The starting design is a three-helix minibinder of 76 residues, set against a DUF1320 domain-containing protein.

Target sequence: MTDRKYLPTLSELVDRLSIVQLKEVFISDHKEEYAQEISDIVHDIDAILSDENIILDGNTIRAIIVLSQMNLHIWHNESNYRKGIKDGNNLELTHGLNGIRNTAKNKIQETAGGRKDYKIDCLAAEFKDWDISWSA

Starting binder sequence: SESEEELRERLRKEAREILSEVYDFLKKKHGISEEEIDDIVETAVDLAIQLLKYGGFKSSEEIFSLEAKYLKSIVR

The two are predicted to dock like this:
């Protein structure tokens, strides 16, 4: 077993997984490289779940789905902004999506216990009025 | 014009139709209850409302279809 020098938390790995899968779905190049990275991340997630005897419950799976939705729409909104499509309030949308993304990461990490990212708590407090049934 | 509650009900129906494969996979593979699916649908509806206001989408169908394409890869 290889010792890891910096140990990404469960929520950090899930967040990275969702982003790499987003790239695999939407970017036409480098699919083999994305698939390998996904396999590596899944391996490390499985190791955490096994080593710490974590069972993902429905609330955590919901948090994973919400996190994935946020990363999709952050990607989509930033792609539109780069193309000059300004039909919405891109800044307000990005702030709201990131607030919810950080809340979802925190909920996932609560399942694993351990360290919470204190920046996530600060951002969630700023955007808690964004009307989504998650925390409401 | 459409009231907020009428809009939410239409969005629930659209989400369940367009994302049905995702929701069915969550129930069958991950053991997600119908009540938990209801909560996931409400979140999808809340998000769609924000995206229609701010995101430049032409319709909720566009939103849910984009999500369906991606989320199928997540739940596999």
């Amino acid at each position: 077993m290889t010792d890891r020098k910096y140990l990404p938390t469960l929520s950090e790995l899930v967040d990275r997984l969702s982003i790499v899968q987003l790239k695999e779905v939407f970017i036409s190049d480098h699919k083999e490289e994305y698939a390998q990275e996904i396999s590596d991340i899944v391996h490390d997630i499985d190791a955490i779940l096994s080593d710490e005897n974590i069972i993902l419950d429905g609330n955590t799976i919901r948090a994973i789905i919400v996190l994935s939705q946020m990363n999709l729409h952050i990607w989509h909104n930033e792609s539109n902004y780069r193309k000059g499509i300004k039909d919405g309030n891109n800044l307000e949308l990005t702030h709201g999506l990131n607030g919810i993304r950080n809340t979802a990461k925190n909920k996932i990490q609560e399942t694993a216990g351990g360290r919470k990212d204190y920046k996530i708590d600060c951002l969630a407090a700023e955007f808690k009025d964004w009307d989504i049934s998650w925390s409401a | 014009s459409e009231s907020e509650e009428e809009l939410r009900e239409r969005l629930r129906k659209e989400a369940r139709e367009i994302l049905s494969e995702v929701y069915d996979f969550l129930k069958k593979k991950h053991g997600i209850s119908e009540e938990e699916i209801d909560d996931i649908v409400e979140t999808a509806v809340d998000l769609a409302i924000q995206l229609l206001k701010y995101g430049g989408f032409k319709s909720s169908e566009e939103i849910f279809s984009l999500e369906a394409k991606y989320l199928k890869s997540i739940v596999r």

The binder's second helix runs along target Arg62, Met70, His73 and Trp130, while its third lies against target Gln21, Phe26 and Leu72. Every complex here is modelled, and every binding outcome is a prediction drawn from those models. Changed residues belong to the binder, and the residues they touch to the target.

## Round 1

Loop residue Ile32 rests on target Gly58 and Ile61. In helix 3, Ile63 grazes His73, while Tyr70 hydrogen-bonds to the Ser18 backbone amid Gln21, Leu22, Phe26, Ser68 and Leu72. What do I32A, I63V and Y70F do?

Result: The variant scores far below the start and has no reliable pose. Losing the tyrosine hydroxyl may matter, but two hydrophobic side chains also shrink.

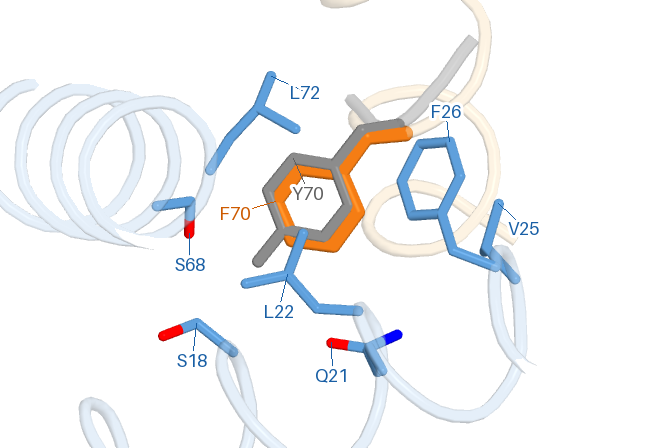
Y70F near target Ser18, Leu22 and Phe26, with the old side chain gray, the new one orange and target residues blue. The close-ups each come from a single predicted structure, whose polar contacts are dashed; the description keeps to bonds found in a majority of the models.

## Round 2

In helix 2, Glu36 touches target Gly58, Asp46 brushes Asp131, Ile132 and Ser133, and Gln50 lies on Trp130. How do E36H, D46S and Q50M fare?

Result: Predicted binding is tighter, and all three carry forward into the running best. His36 adds Arg62, Ser46 stays peripheral, and Met50 reaches Phe127 as well as Trp130. Methionine plausibly suits these aromatic rings, and removing an acid near Asp131 may ease repulsion.

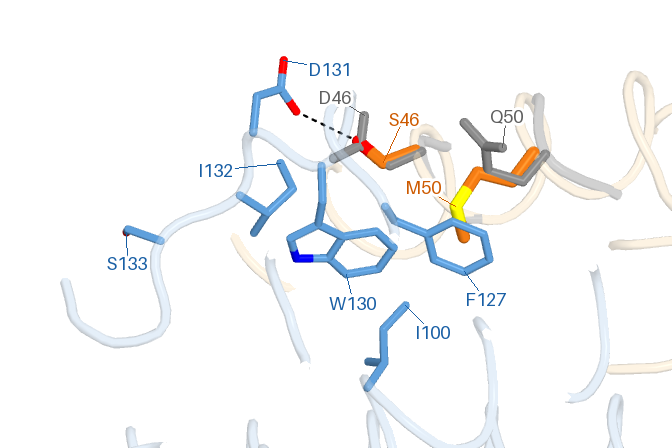
Q50M and D46S beside target Phe127, Trp130 and Asp131.

## Round 3

Along helix 2, Ile40 meets target Arg62, Glu42 has no lasting partner, and Leu51 sits against His73 and Leu93. What follows from I40V, E42D and L51F?

Result: The modelled interface deteriorates sharply. Val40 keeps Arg62 and Phe51 adds Leu97, but binder Glu67 loses a hydrogen bond to target Gln69. The larger ring may nudge the helices out of place.

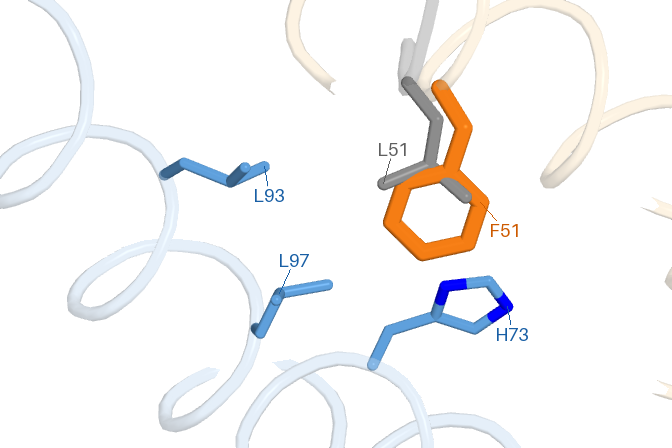
L51F among target His73, Leu93 and Leu97.

## Round 4

Tyr54 in helix 2 covers target Asn89 and Leu93, and Lys69 in helix 3 lies across Val25 and Phe26. What happens with Y54E and K69G?

Result: The design falls far below the running best, with no trustworthy placement. Both changes remove nonpolar surface, and glycine may also loosen the helix.

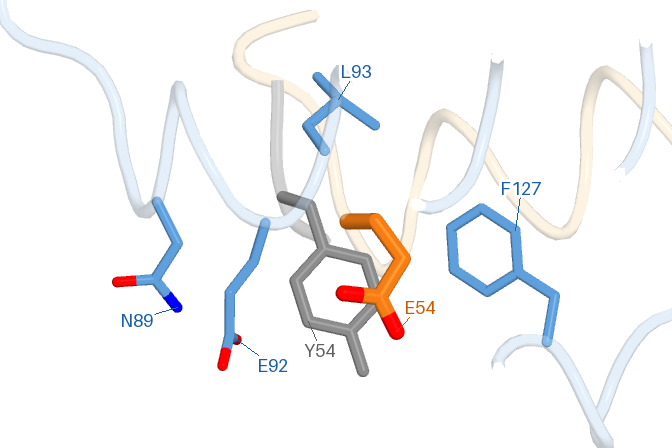
Y54E near target Asn89, Glu92 and Leu93.

## Round 5

Leu47 in helix 2 contacts target Gln69, Met70 and His73; Leu66 in helix 3 contacts Phe26, Leu72 and His76. Where do L47F and L66V lead?

Result: Binding is predicted to be much weaker. Phe47 gains Val66, Ile100, Trp130 and Ile132 but leaves His73, while Val66 on the binder retains only Leu72. The Glu67 bond to target Gln69 also goes. The ring's wider reach apparently cannot offset the losses.

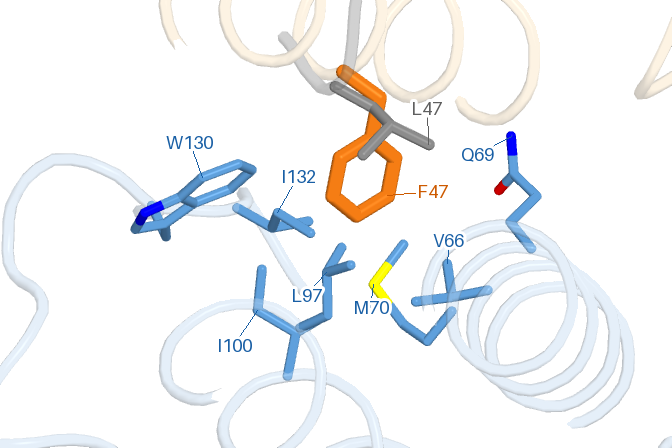
L47F among target Met70, Ile100, Trp130 and Ile132.

## Round 6

Ile32 touches target Ile61, Asp39 in helix 2 forms a salt bridge with Arg62, and Ser46 skims Asp131 and Ile132. How does the design take I32F, D39P and S46A?

Result: It scores far lower. Phe32 adds Gly58 and Ala46 settles on Ile132, but Pro39 touches Arg62 without pairing charges. Proline also disrupts helical hydrogen bonding, making it the likeliest cause.

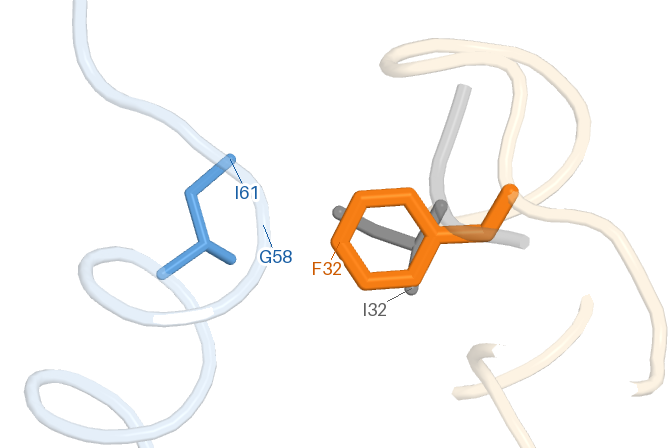
I32F beside target Gly58 and Ile61.

## Round 7

Thr43 in helix 2 grazes target Val66, Gln69 and Ile132, and Leu51 meets His73 and Leu93. Glu67 in helix 3 hydrogen-bonds to Gln69 and His73 and leans on Leu72. What comes of T43M, L51M and E67Y?

Result: The modelled interface deteriorates greatly. Met43 contacts target Ile65, Val66 and Ile132, and Met51 keeps leucine's partners. Tyr67 bonds only to His73, and binder Leu66 leaves His76, suggesting that the bulky ring unsettles helix 3.

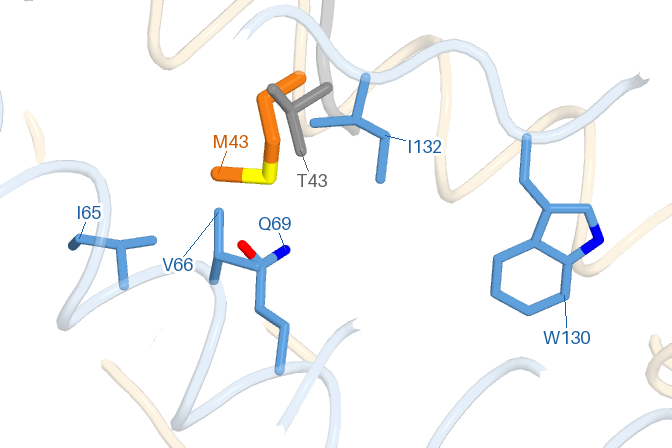
T43M near target Ile65, Val66 and Ile132.

## Round 8

Leu7 in helix 1 has no regular target contact, Glu35 in helix 2 brushes Ala136, and Glu67 bridges Gln69 and His73. What is the effect of L7E, E35K and E67H?

Result: Predicted binding weakens greatly. Glu7 and Lys35 make no persistent contact, and His67 keeps only His73. Histidine may fit this polar spot poorly, though a charge at position 7 could also disturb the fold.

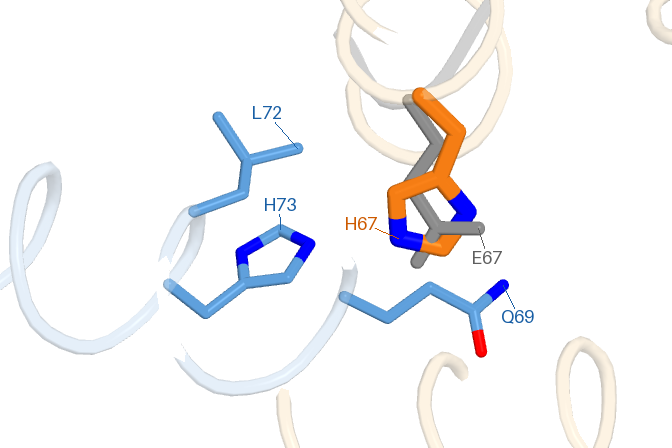
E67H beside target Gln69, Leu72 and His73.

## Round 9

Lys53 in helix 2 just reaches target Asp129, Glu67 bonds to Gln69 and His73, and Ile74 in helix 3 touches Gln21. How do K53R, E67L and I74L perform?

Result: They score far below the running best, and the pose is uncertain. Leucine cannot make either of glutamate's hydrogen bonds, a plausible contributor.

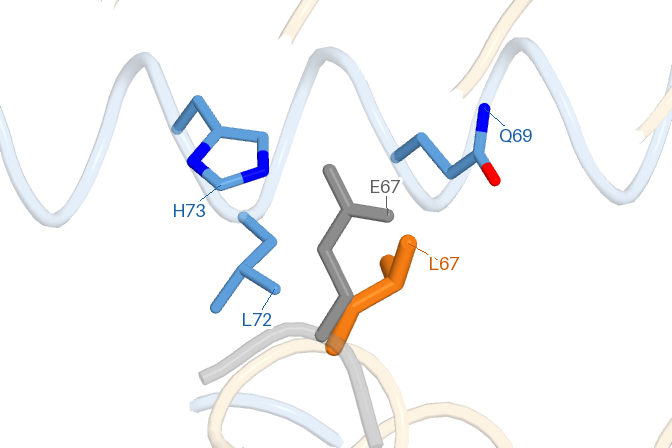
E67L near target Gln69, Leu72 and His73.

## Round 10

Ser46 lies at the edge of target Asp131 and Ile132, Glu67 links Gln69 and His73, and Lys69 covers Val25 and Phe26. What about S46E, E67V and K69G?

Result: Much weaker binding is predicted, without a dependable pose. Helix 3 loses polar and packing groups while an acid returns near Asp131; any of these could hurt.

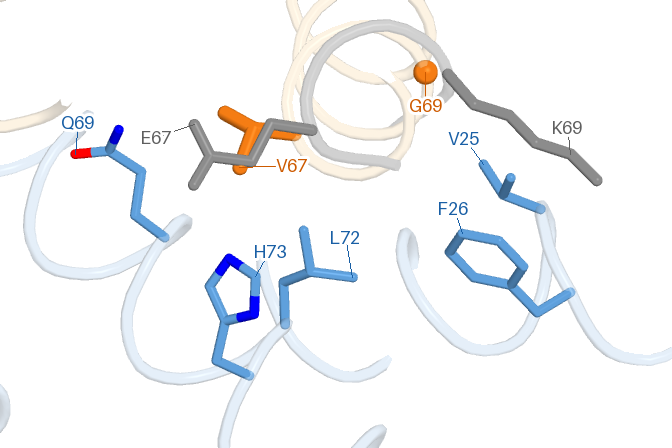
E67V and K69G, laid onto the earlier design's pose, near target Val25, Phe26, Gln69 and His73.

## Round 11

His36 touches target Gly58 and Arg62, Glu67 bonds to Gln69 and His73, and Tyr70 bonds to the Ser18 backbone. What do H36Y, E67M and Y70F bring?

Result: The variant scores far lower and cannot be placed with confidence. As in round 1, the Tyr70 hydroxyl is missing, but here the Glu67 carboxylate is gone too, so the cause stays open.

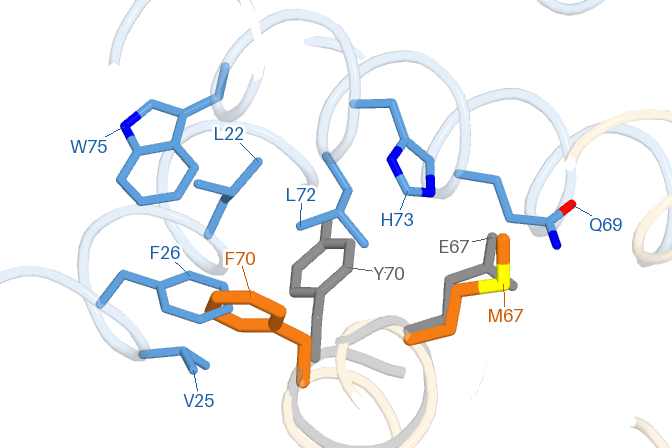
Y70F and E67M, laid onto the earlier design's pose, near target Leu22, Phe26, Gln69 and His73.

## Round 12

Asp39 pairs with target Arg62, and Tyr54 rests on Asn89 and Leu93. How does the interface respond to D39I and Y54I?

Result: Predicted binding drops steeply, and no convincing pose emerges. Isoleucine offers neither a negative charge nor a broad ring, and either loss may count.

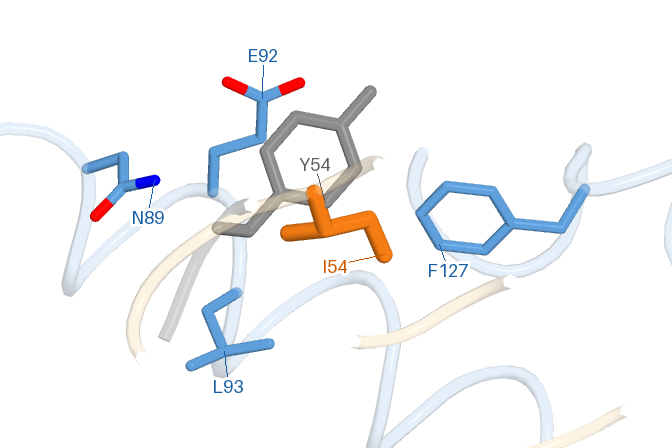
Y54I near target Asn89 and Leu93.

## Round 13

His36 sits against target Gly58 and Arg62; Glu67 bonds to Gln69 and His73. What happens under H36I and E67Q?

Result: The variant scores about level with the running best, which stays. Ile36 makes only glancing contacts, while Gln67 keeps both hydrogen bonds. Reach and polarity therefore seem more important than charge at position 67.

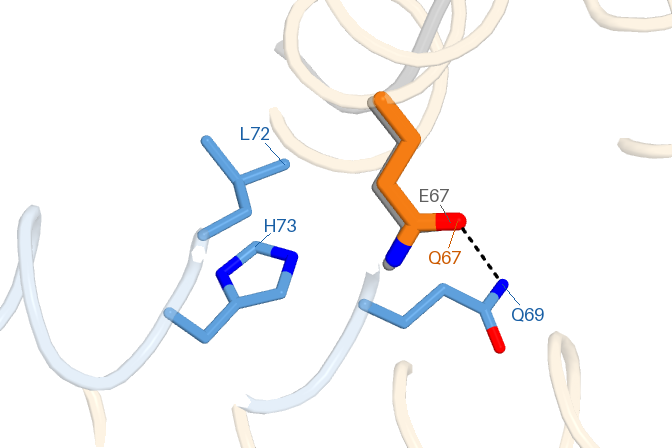
E67Q beside target Gln69, Leu72 and His73.

## Round 14

Thr43 lightly touches target Val66, Gln69 and Ile132, and Tyr54 covers Asn89 and Leu93. How do T43V and Y54T turn out?

Result: The design is predicted to bind more weakly. Val43 sits more firmly on Val66 and Ile132, but Thr54 keeps only Leu93, and binder Leu47 and Glu67 lose their hold on target Gln69. The smaller residue at 54 may cost more than valine gains.

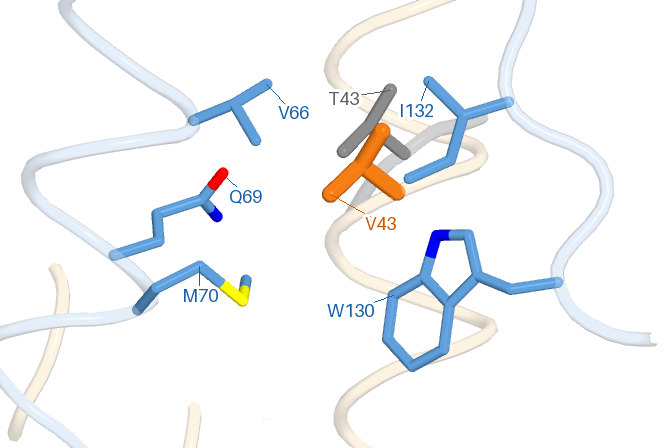
T43V near target Val66, Gln69 and Ile132.

## Round 15

Ser20 in helix 1 has no consistent target partner, and Ile40 lies against Arg62. What do S20G and I40L yield?

Result: The modelled interface improves, and both changes join the running best. Leu40 reaches Ile65 as well as Arg62, and binder His36 gains a hydrogen bond to Arg62. Leucine's branching may fit this patch better, although Gly20, still without a partner, could act indirectly.

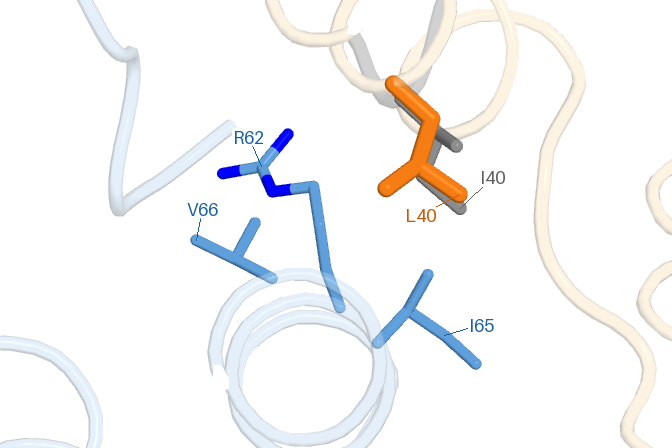
I40L beside target Arg62, Ile65 and Val66.

## Round 16

Ala44 in helix 2 grazes target Gln69, and Leu71 in helix 3 presses against it. Where do A44L and L71I leave the design?

Result: It scores far below the running best. Both positions keep similar contacts, yet binder His36 loses Asn59 and its Arg62 bond, and Glu67 loses its Gln69 bond. Crowding between the binder's helices is one possible reason.

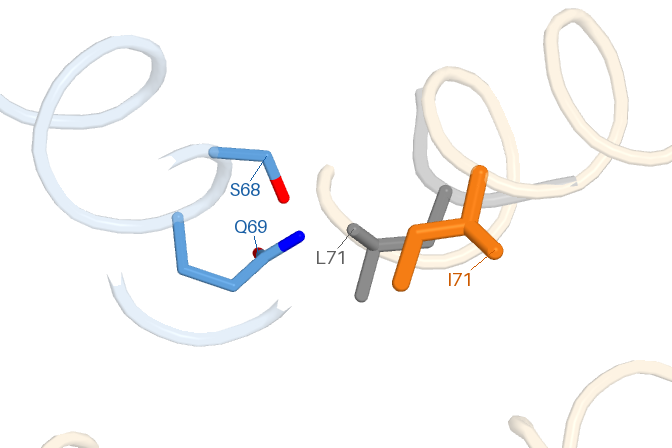
L71I near target Ser68 and Gln69.

## Round 17

Leu26 in helix 1 touches target Ile65, while Lys53 now has no steady partner. What results from L26F and K53S?

Result: Predicted binding is essentially unchanged, so neither is kept. Phe26 on the binder retains Ile65, and Ser53 stays free. His36 switches its hydrogen bond from target Arg62 to Asn59, and binder Tyr54 and Leu71 gain packing. Glu67 loses its Gln69 bond, so that loss alone need not be costly.

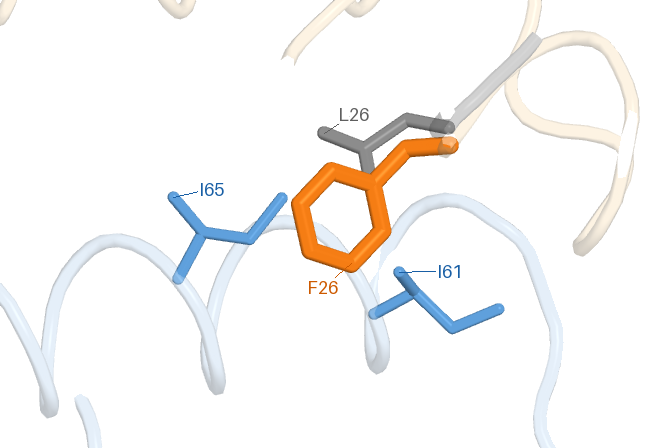
L26F beside target Ile61 and Ile65.

## Round 18

Ile32 rests on target Ile61; Glu67 bonds to Gln69 and His73 and contacts Leu72. How do I32L and E67N compare?

Result: The variant scores below the running best. Leu32 keeps Ile61, but Asn67 retains just the His73 bond, and binder Asp39 loses its salt bridge to Arg62. Asparagine, one carbon shorter than glutamine, probably lacks the reach for this site.

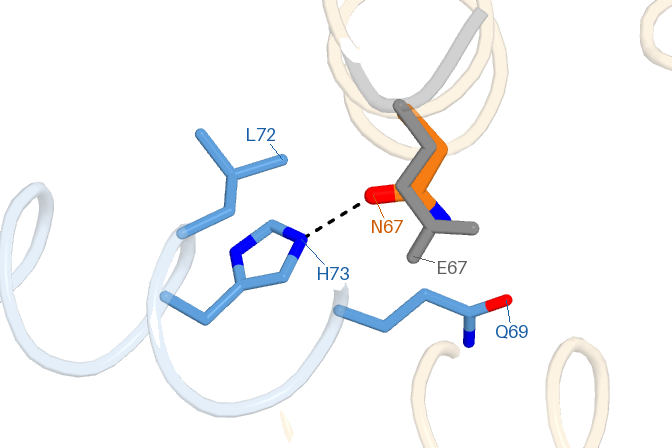
E67N near target Gln69, Leu72 and His73.

## Round 19

Ile32 contacts target Ile61, while His36 touches Gly58 and Asn59 and hydrogen-bonds to Arg62. What do I32T and H36K do?

Result: The design scores about the same, and the running best stands. Thr32 only skims Ile61, while Lys36 keeps Gly58 and bonds to Asn59. This edge appears to accept several arrangements.

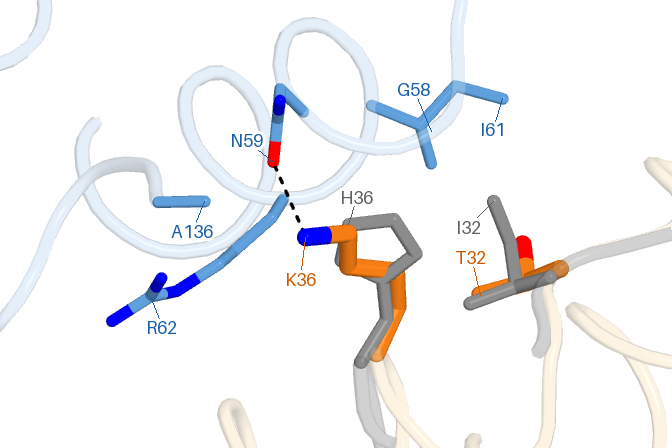
H36K and I32T near target Gly58, Asn59, Ile61 and Arg62.

## What the target wants

The overall best is the round 15 design, carrying S20G, E36H, I40L, D46S and Q50M. It scores far above the start, with a confidently modelled interface.

Final binder sequence: SESEEELRERLRKEAREILGEVYDFLKKKHGISEEHIDDLVETAVSLAIMLLKYGGFKSSEEIFSLEAKYLKSIVR

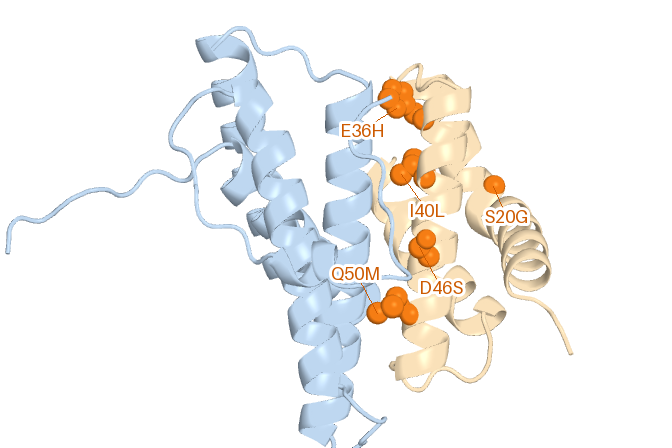
The final complex, with the target pale blue, the binder pale orange and side chains that differ from the start as orange spheres.

Along binder helix 2, the predictions favor an acid at 39 facing target Arg62, leucine at 40 reaching Ile65, and methionine at 50 against Phe127 and Trp130. Leucines at 47 and 51 cover target Met70, His73 and Leu93, with binder Phe57 beside His73 and His76.

On helix 3, they favor Leu66 and Lys69 around target Phe26, glutamate or glutamine at 67 facing Gln69 and His73, and Tyr70 bonded to the Ser18 backbone. Binder positions 26, 32, 36 and 53 look more tolerant.

The models argue against extra bulk at 44, 47 or 51, proline at 39, glycine at 69, nonpolar or short residues at 67, and replacing Tyr54 or Tyr70. Since every round combines changes, these preferences remain inferences about the individual positions.